The target, a pyridoxamine 5'-phosphate oxidase family protein from Actinomycetes: MSIPVDPADLRQALADFDSGYLLTTSSPQVKVVTVDPVAGDDGTLRIAGPGRGTLRNLAENPTVTVVFPPRERHGYTLLVDGTATTDGEDVLVTATAAVLHRPAAHADGPLPPEGCGHDCAPIGG

The starting binder, an antibody Fv: VH: QVQLQQSGPRLVRPSQTLSLTCAISGDSVSSTDLGWSWIRQSPSRGLEWLGRTYYKTEWFNDYAVSVKSRITVNPDTSRNQFTLQLNSVTPEDTALYYCARETTDLPELYFDYWGQGTLVTVSS VL: QSALTQPASVSGSPGQSITISCTGTSSDVEDLAGVSWYQQHPDKAPKVLLYDVSERPSGVSSRFSGSKSGNTASLTISGLQAEDQADYHCSSLAGSYRTVFGGGTKLTVL

Co-folded model of the target and the binder:
């Protein structure tokens, strides 16, 4: 299940997440680093000092994805695609697309509260 | 027991600001799991969600495109209430206005408690 | 015009099943995310029947069920009763944080 997120709403979306992962590519393998991006109101994420390997990758390929895992085991993942520029040791990501994604096995939402259940239909109803 | 009690004027002149208040009992307006919305209903447009306010890491607002240039929804934590202000009203803003509580977890946004409704007429 | 289209009216007899549709008609309604259904009797506020397509809040009869296929969500009421005569509204997300309602459906129980 995927819910599109307007890049202009990223600061609002990040209120539900903690640290993320910045994925960069330019070598045989994707490089992944843990980051704490700060969202602007304009579809940007600022990332402080993600490391020289990341900066080297960005010099060759500015295309990035930032992944924010859910706080809860079956919650939504936020996926942010964009392009990045460097500012000294920092990185500015300009988002081009963002989505909230949850695996189809959990797309039905949270389980009903205990004790609710079934005024309450028979299972299979 | 969660209750939403509305108050505010029932008649507003064109070009003025419509202001309504929704007082909350049984919950906190600053609860991080909840959102607080205004919805209106008219014969010509049916139910129309107008906007919300809610707190997570900071206060956020979302507004319907049709009113975003004229609307403000504000929390008042000291009185445990939230308000609607709709500027520059016209007779097309005549409607039955509801406040409502909702969850803030996408895609589980639904309105489980509603105020009693306030019929607001915009007329000279 | 509403981004969600519902039939203006439906009717059924006691004991029958009926289905009310809700169809997304604009790009702002991204595959009917987060569909909810509300019942509204005359002069009363709406009451939630279903959320997230098919989930029933506590106290809502299992006679109300929901489904979605493509850009159309459906509310099914089985075993129609006289008190089911009401207006029914669907809602969905429009974009990431906005909500829209359908035009509403008047159910008449004959």
């Amino acid at each position: 299940m995927s819910i599109p997120v307007d890049p202009a709403d990223l600061r609002q979306a990040l209120a539900d997440f903690d640290s993320g992962y910045l994925l960069t590519t330019s070598s045989p393998q994707v490089k992944v680093v843990t980051v704490d991006p700060v969202a602007g109101d304009d579809g940007t994420l600022r990332i402080a000092g993600p490391g020289r390997g990341t900066l080297r990758n960005l010099a060759e390929n500015p295309t990035v994805t930032v992944v924010f895992p859910p706080r809860e085991r079956h919650g939504y993942t936020l996926l942010v695609d964009g392009t990045a520029t460097t500012d000294g040791e920092d990185v500015l990501v300009t988002a081009t697309a963002a989505v909230l994604h949850r695996p189809a096995a959990h797309a039905d939402g949270p389980l009903p509260p205990e004790g609710c259940g079934h005024d309450c239909a028979p299972i299979g109803g | 027991q969660v209750q939403l009690q509305q108050s505010g004027p029932r008649l507003v002149r064109p070009s003025q600001t419509l202001s309504l208040t929704c007082a909350i009992s049984g919950d906190s307006v600053s609860s991080t799991d909840l959102g607080w919305s205004w919805i209106r209903q008219s014969p010509s447009r049916g139910l129309e969600w107008l906007g919300r306010t809610y707190y997570k890491t900071e206060w956020f607002n979302d507004y319907a495109v049709s009113v975003k240039s004229r609307i403000t929804v504000n929390p008042d934590t000291s009185r445990n209430q939230f308000t609607l202000q709709l500027n520059s009203v016209t007779p097309e803003d005549t409607a039955l206005y509801y406040c409502a509580r909702e969850t803030t977890d996408l895609p589980e946004l639904y309105f489980d408690y509603w105020g009693q409704g306030t019929l607001v007429t915009v007329s000279s | 015009q509403s981004a969600l289209t519902q039939p203006a009216s439906v009717s059924g007899s006691p004991g029958q099943s009926i289905t009310i549709s809700c169809t997304g008609t604009s790009s702002d309604v991204e595959d009917l995310a987060g569909v909810s259904w509300y019942q509204q009797h005359p002069d009363k506020a709406p009451k939630v029947l279903l959320y997230d397509v098919s989930e029933r809040p506590s106290g809502v009869s299992s006679r109300f069920s929901g489904s979605k296929s493509g850009n159309t969500a459906s509310l099914t009421i089985s075993g129609l009763q006289a008190e089911d005569q009401a207006d029914y509204h669907c809602s969905s997300l429009a974009g990431s944080y906005r909500t829209v309602f359908g035009g509403g459906t008047k159910l008449t129980v004959l």

The target site combined a helix (R11, Q12, A13, A15, D16) with strand residues such as I3, P4 and R102 and loop residues such as D9 and Y76. Numbering runs sequentially along each chain, without an antibody scheme. Nothing here was measured: every structure and outcome is a prediction.

The first trial combined heavy-chain P107V with light-chain R56I and S96A, and the predicted interaction gained strength over the start. Heavy-chain V107 kept the proline's contact with target Y76 and traded M1 for R102. Light-chain A96 gave up the serine's hydrogen bond to target D9, while light-chain position 56 had no steady contact before or after. The pose shifted, bringing heavy-chain L106 against target Y76. No single swap could take the credit, and all three were carried forward.

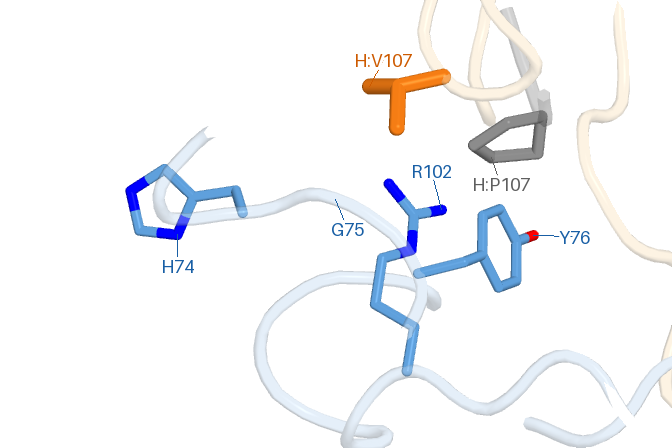
Heavy-chain P107V, with the old side chain (gray) overlaid on the new pose beside its replacement (orange) and target H74, G75, Y76 and R102 (blue). Each close-up shows one of several predicted models, with close polar atoms joined by dashes; a bond that most other predictions lack is treated as absent in the text.

With light-chain A96Y, predicted binding went down. Where alanine had only grazed the target, tyrosine lay against V5, D9, Q12, A13 and L100 and made a backbone hydrogen bond with P4. But its neighbour, light-chain Y97, lost its hold on target Q12 and its hydrogen bond to A13, and heavy-chain F60 left target R11. The added bulk may have displaced more useful contacts.

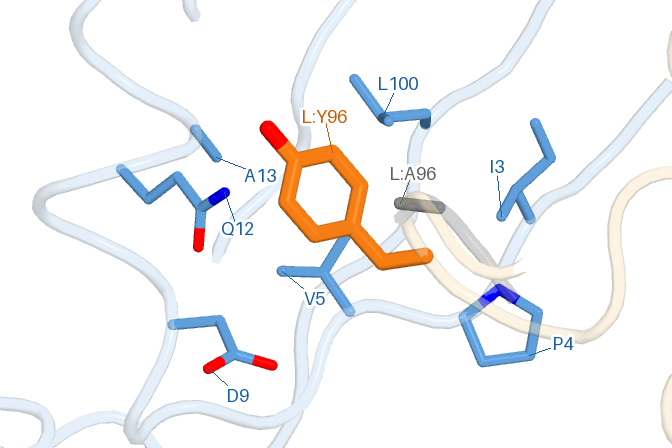
Light-chain A96Y among target P4, V5, D9, Q12, A13 and L100.

The predicted effect of heavy-chain F60N was much weaker binding. Phenylalanine had rested against R11, Q12 and A15 on the target helix. The small, polar asparagine found no lasting contact and the antibody took a different pose, suggesting that the ring's broad nonpolar face helped seat it.

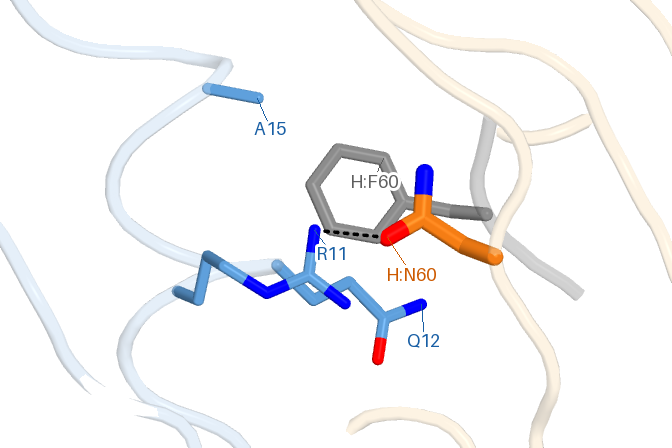
Heavy-chain F60N beside target R11, Q12 and A15.

The short version for light-chain G34L, S54T and Y97L: much worse predicted binding. L97 still met target D9 and Q12 but lacked the tyrosine's hydrogen bond to the A13 backbone. T54 lost the serine's contact with target P110, and L34 only brushed target Y76. Two heavy-chain hydrogen bonds to target Q12 also disappeared, so a looser grip on the helix was a plausible cause.

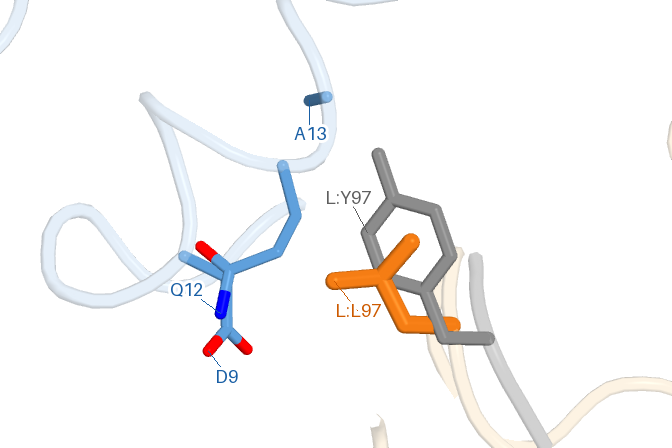
Light-chain Y97L with target D9, Q12 and A13.

Modelled with the target, a variant carrying heavy-chain F60H plus light-chain E30R and G34V seemed a weaker binder. The more polar histidine kept target Q12 but let go of R11 and A15. Light-chain R30 made no steady contact, and V34 only skimmed target I3 and Y76. Reduced helix coverage may explain the loss, though the swaps were not separated.

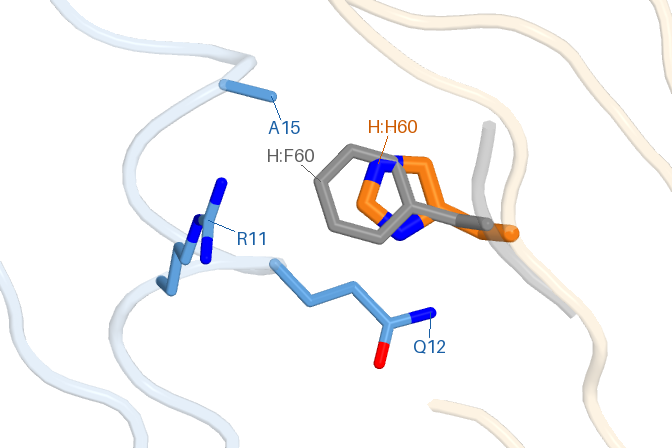
Heavy-chain F60H next to target R11, Q12 and A15.

The modelled interaction of the light-chain A33Y variant lost strength against the best design so far. Alanine had touched target I3 alone, whereas tyrosine spanned M1 to P4 and hydrogen-bonded to the S2 backbone. In the shifted pose, however, heavy-chain L106 left target Y76 and light-chain D52 lost its salt bridge to target R102. Those losses may have outweighed the local gain.

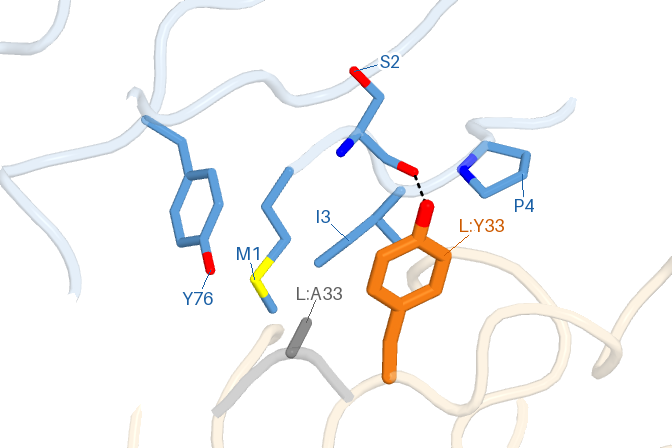
Light-chain A33Y with target M1, S2, I3, P4 and Y76.

When heavy-chain Y54F and L106F were made with light-chain A96D, predicted binding went down sharply. No reliable pose emerged, so contacts could not explain it. On chemistry alone, Y54F removed the hydroxyl from a hydrogen-bond partner of target Q12, and A96D risked placing an acid near target D9.

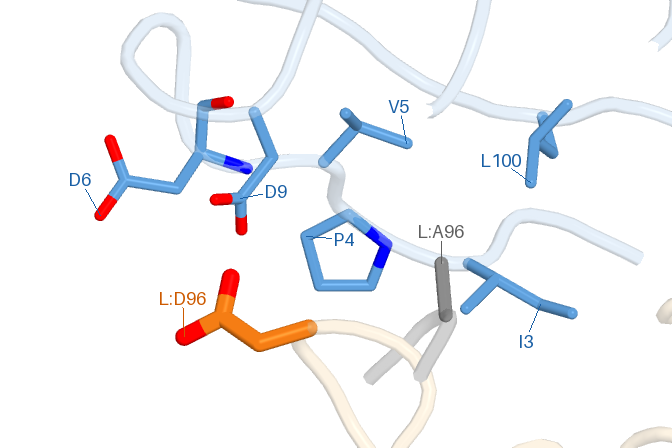
Light-chain A96D laid onto the earlier design's pose, near target I3, P4, V5, D6, D9 and L100.

The expected effect of heavy-chain Y54E was stronger binding. Glutamate hydrogen-bonded to target Q12 as tyrosine had, and the pose shifted so that heavy-chain L106 reached target D16 and V107 reached target L100. A slimmer polar side chain may have allowed a better fit, even though heavy-chain D62 came close to the like-charged target D9. This became the best design so far.

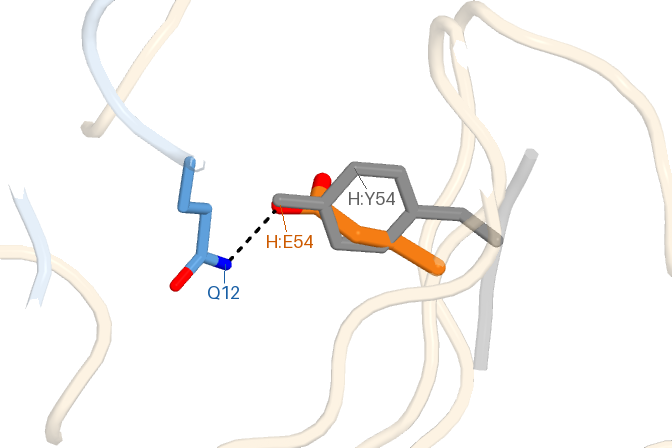
Heavy-chain Y54E beside target Q12.

In brief, heavy-chain F60H with light-chain V53H and S54V gave far worse computed binding. Beforehand, F60 had leaned on target R11 and Q12, while the two light-chain positions had little or no contact. The variant could not be placed with confidence, leaving the loss of phenylalanine only a suspect.

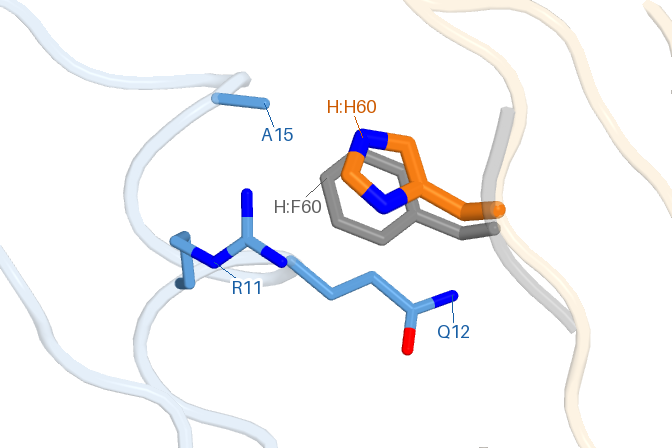
Heavy-chain F60H laid onto the earlier design's pose, with target R11, Q12 and A15.

The heavy-chain E108R variant, modelled in the complex, appeared to be a stronger binder. Glutamate had formed a salt bridge with target R102. Arginine made no steady contact, but heavy-chain D105 took over the bridge, while a few nonpolar contacts elsewhere fell away. The benefit was probably indirect, perhaps because D105 was the better-placed partner. The swap was kept.

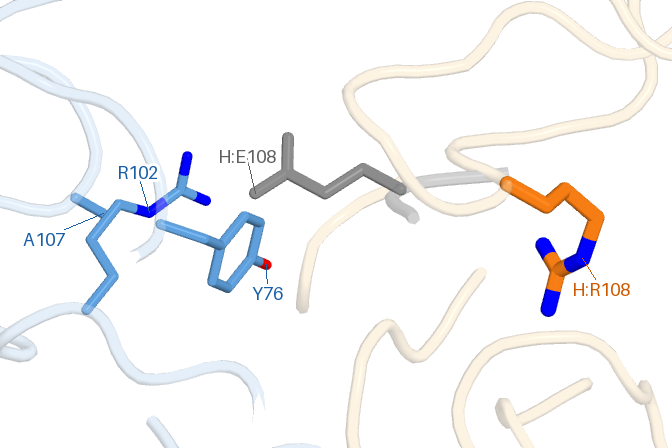
Heavy-chain E108R with target Y76, R102 and A107.

With heavy-chain E54M, T57N and F60M, the predicted interaction lost a great deal of strength. M54 dropped the hydrogen bond to target Q12, M60 touched Q12 but no longer R11, and N57 grazed A15 as threonine had. The bridge from heavy-chain D105 to target R102 went too. Methionine apparently reproduced neither glutamate's polar tip nor phenylalanine's flat face.

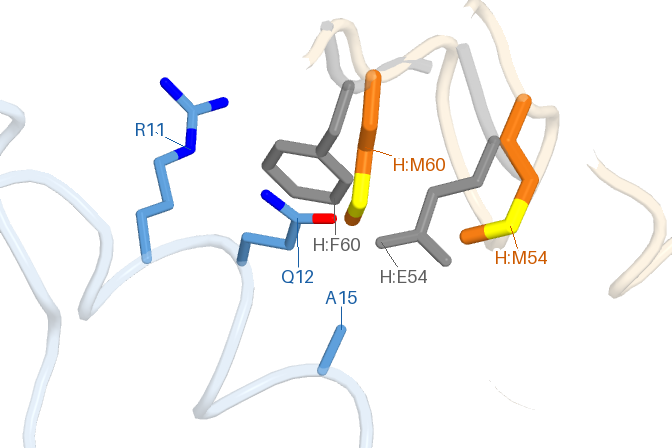
Heavy-chain F60M and E54M near target R11, Q12 and A15.

When heavy-chain E54Y restored the original tyrosine, predicted binding fell steeply. Both residues hydrogen-bonded to target Q12, so that bond alone could not explain glutamate's advantage. The pose shifted and heavy-chain F60 traded target R11 for A15, hinting that the bulkier residue changed how the antibody sat on the helix.

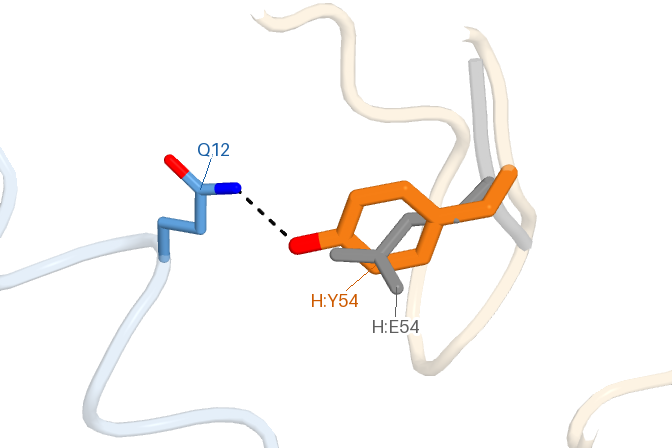
Heavy-chain E54Y beside target Q12, with the old binder overlaid on the new pose.

Heavy-chain F60M and D105S with light-chain D52K were predicted to make binding much weaker. M60 again missed target R11, S105 lost the salt bridge to target R102, and K52 put a positive charge beside that same arginine. Replacing attraction with repulsion probably hurt, although the trial could not apportion the damage.

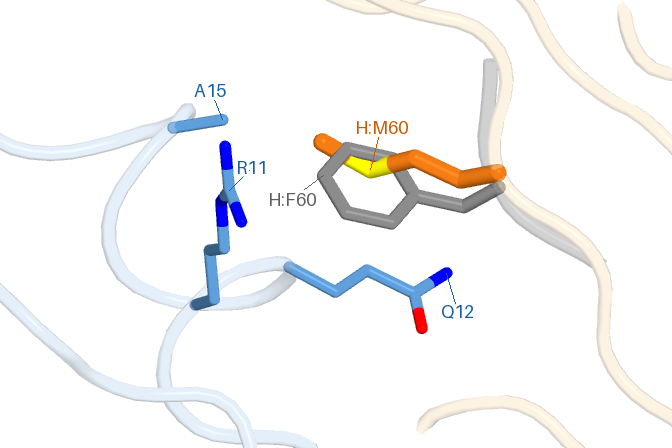
Heavy-chain F60M with target R11, Q12 and A15.

The short version for heavy-chain E58W: far worse predicted binding. Glutamate had made a salt bridge with target R11, which a bulky, neutral tryptophan cannot form. That seemed a likely cause, but no dependable pose was available to check it.

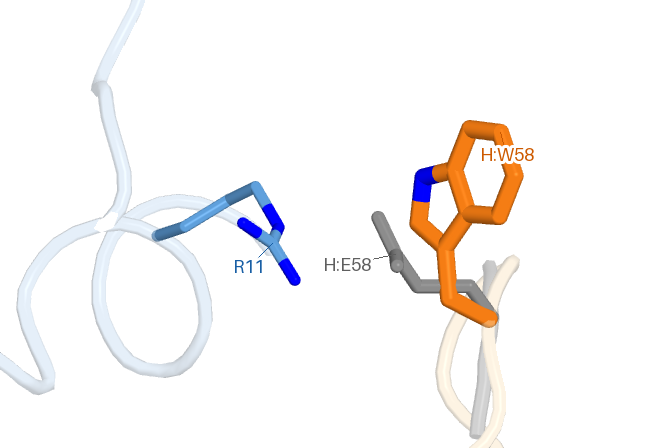
Heavy-chain E58W laid onto the earlier design's pose, beside target R11.

The best design overall carried heavy-chain Y54E, P107V and E108R with light-chain R56I and S96A. Its interface was confidently modelled, and it was predicted to bind far better than the start.

Its sequence: VH: QVQLQQSGPRLVRPSQTLSLTCAISGDSVSSTDLGWSWIRQSPSRGLEWLGRTEYKTEWFNDYAVSVKSRITVNPDTSRNQFTLQLNSVTPEDTALYYCARETTDLVRLYFDYWGQGTLVTVSS VL: QSALTQPASVSGSPGQSITISCTGTSSDVEDLAGVSWYQQHPDKAPKVLLYDVSEIPSGVSSRFSGSKSGNTASLTISGLQAEDQADYHCSSLAGAYRTVFGGGTKLTVL

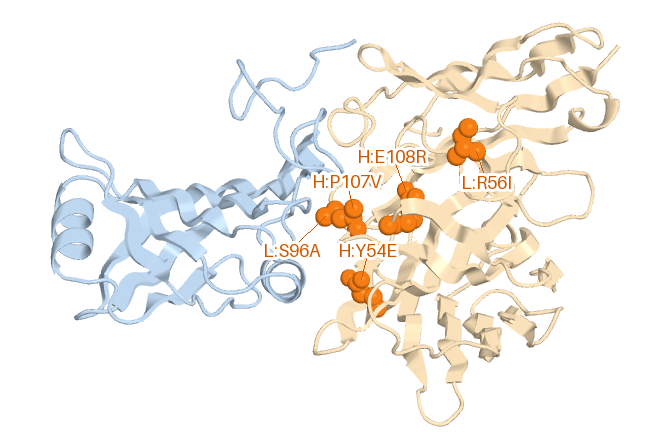
The whole final complex, with the target pale blue, the binder pale orange and side chains that differ from the start as orange spheres.

Against this target, the predictions favored a close grip on the helix. On the heavy chain, that meant an acid at 58 for target R11, phenylalanine at 60 across R11 and Q12, and glutamate at 54 bonding to Q12. On the light chain, they appeared to favor tyrosine at 97, reaching the target A13 backbone, beside a small residue at 96.

The final model added salt bridges from heavy-chain K56 and D105 to target D16 and R102, and from light-chain R98 to target D9. Nonpolar heavy-chain L106 covered target F17 and Y76, and V107 met target I3. None of these positions was swapped on its own.

The predictions disfavored tyrosine at light-chain 33 or 96, despite the extra local contacts, and every variant that replaced heavy-chain F60. More tentatively, they argued against leaving target R102 facing a positive charge without an acidic partner.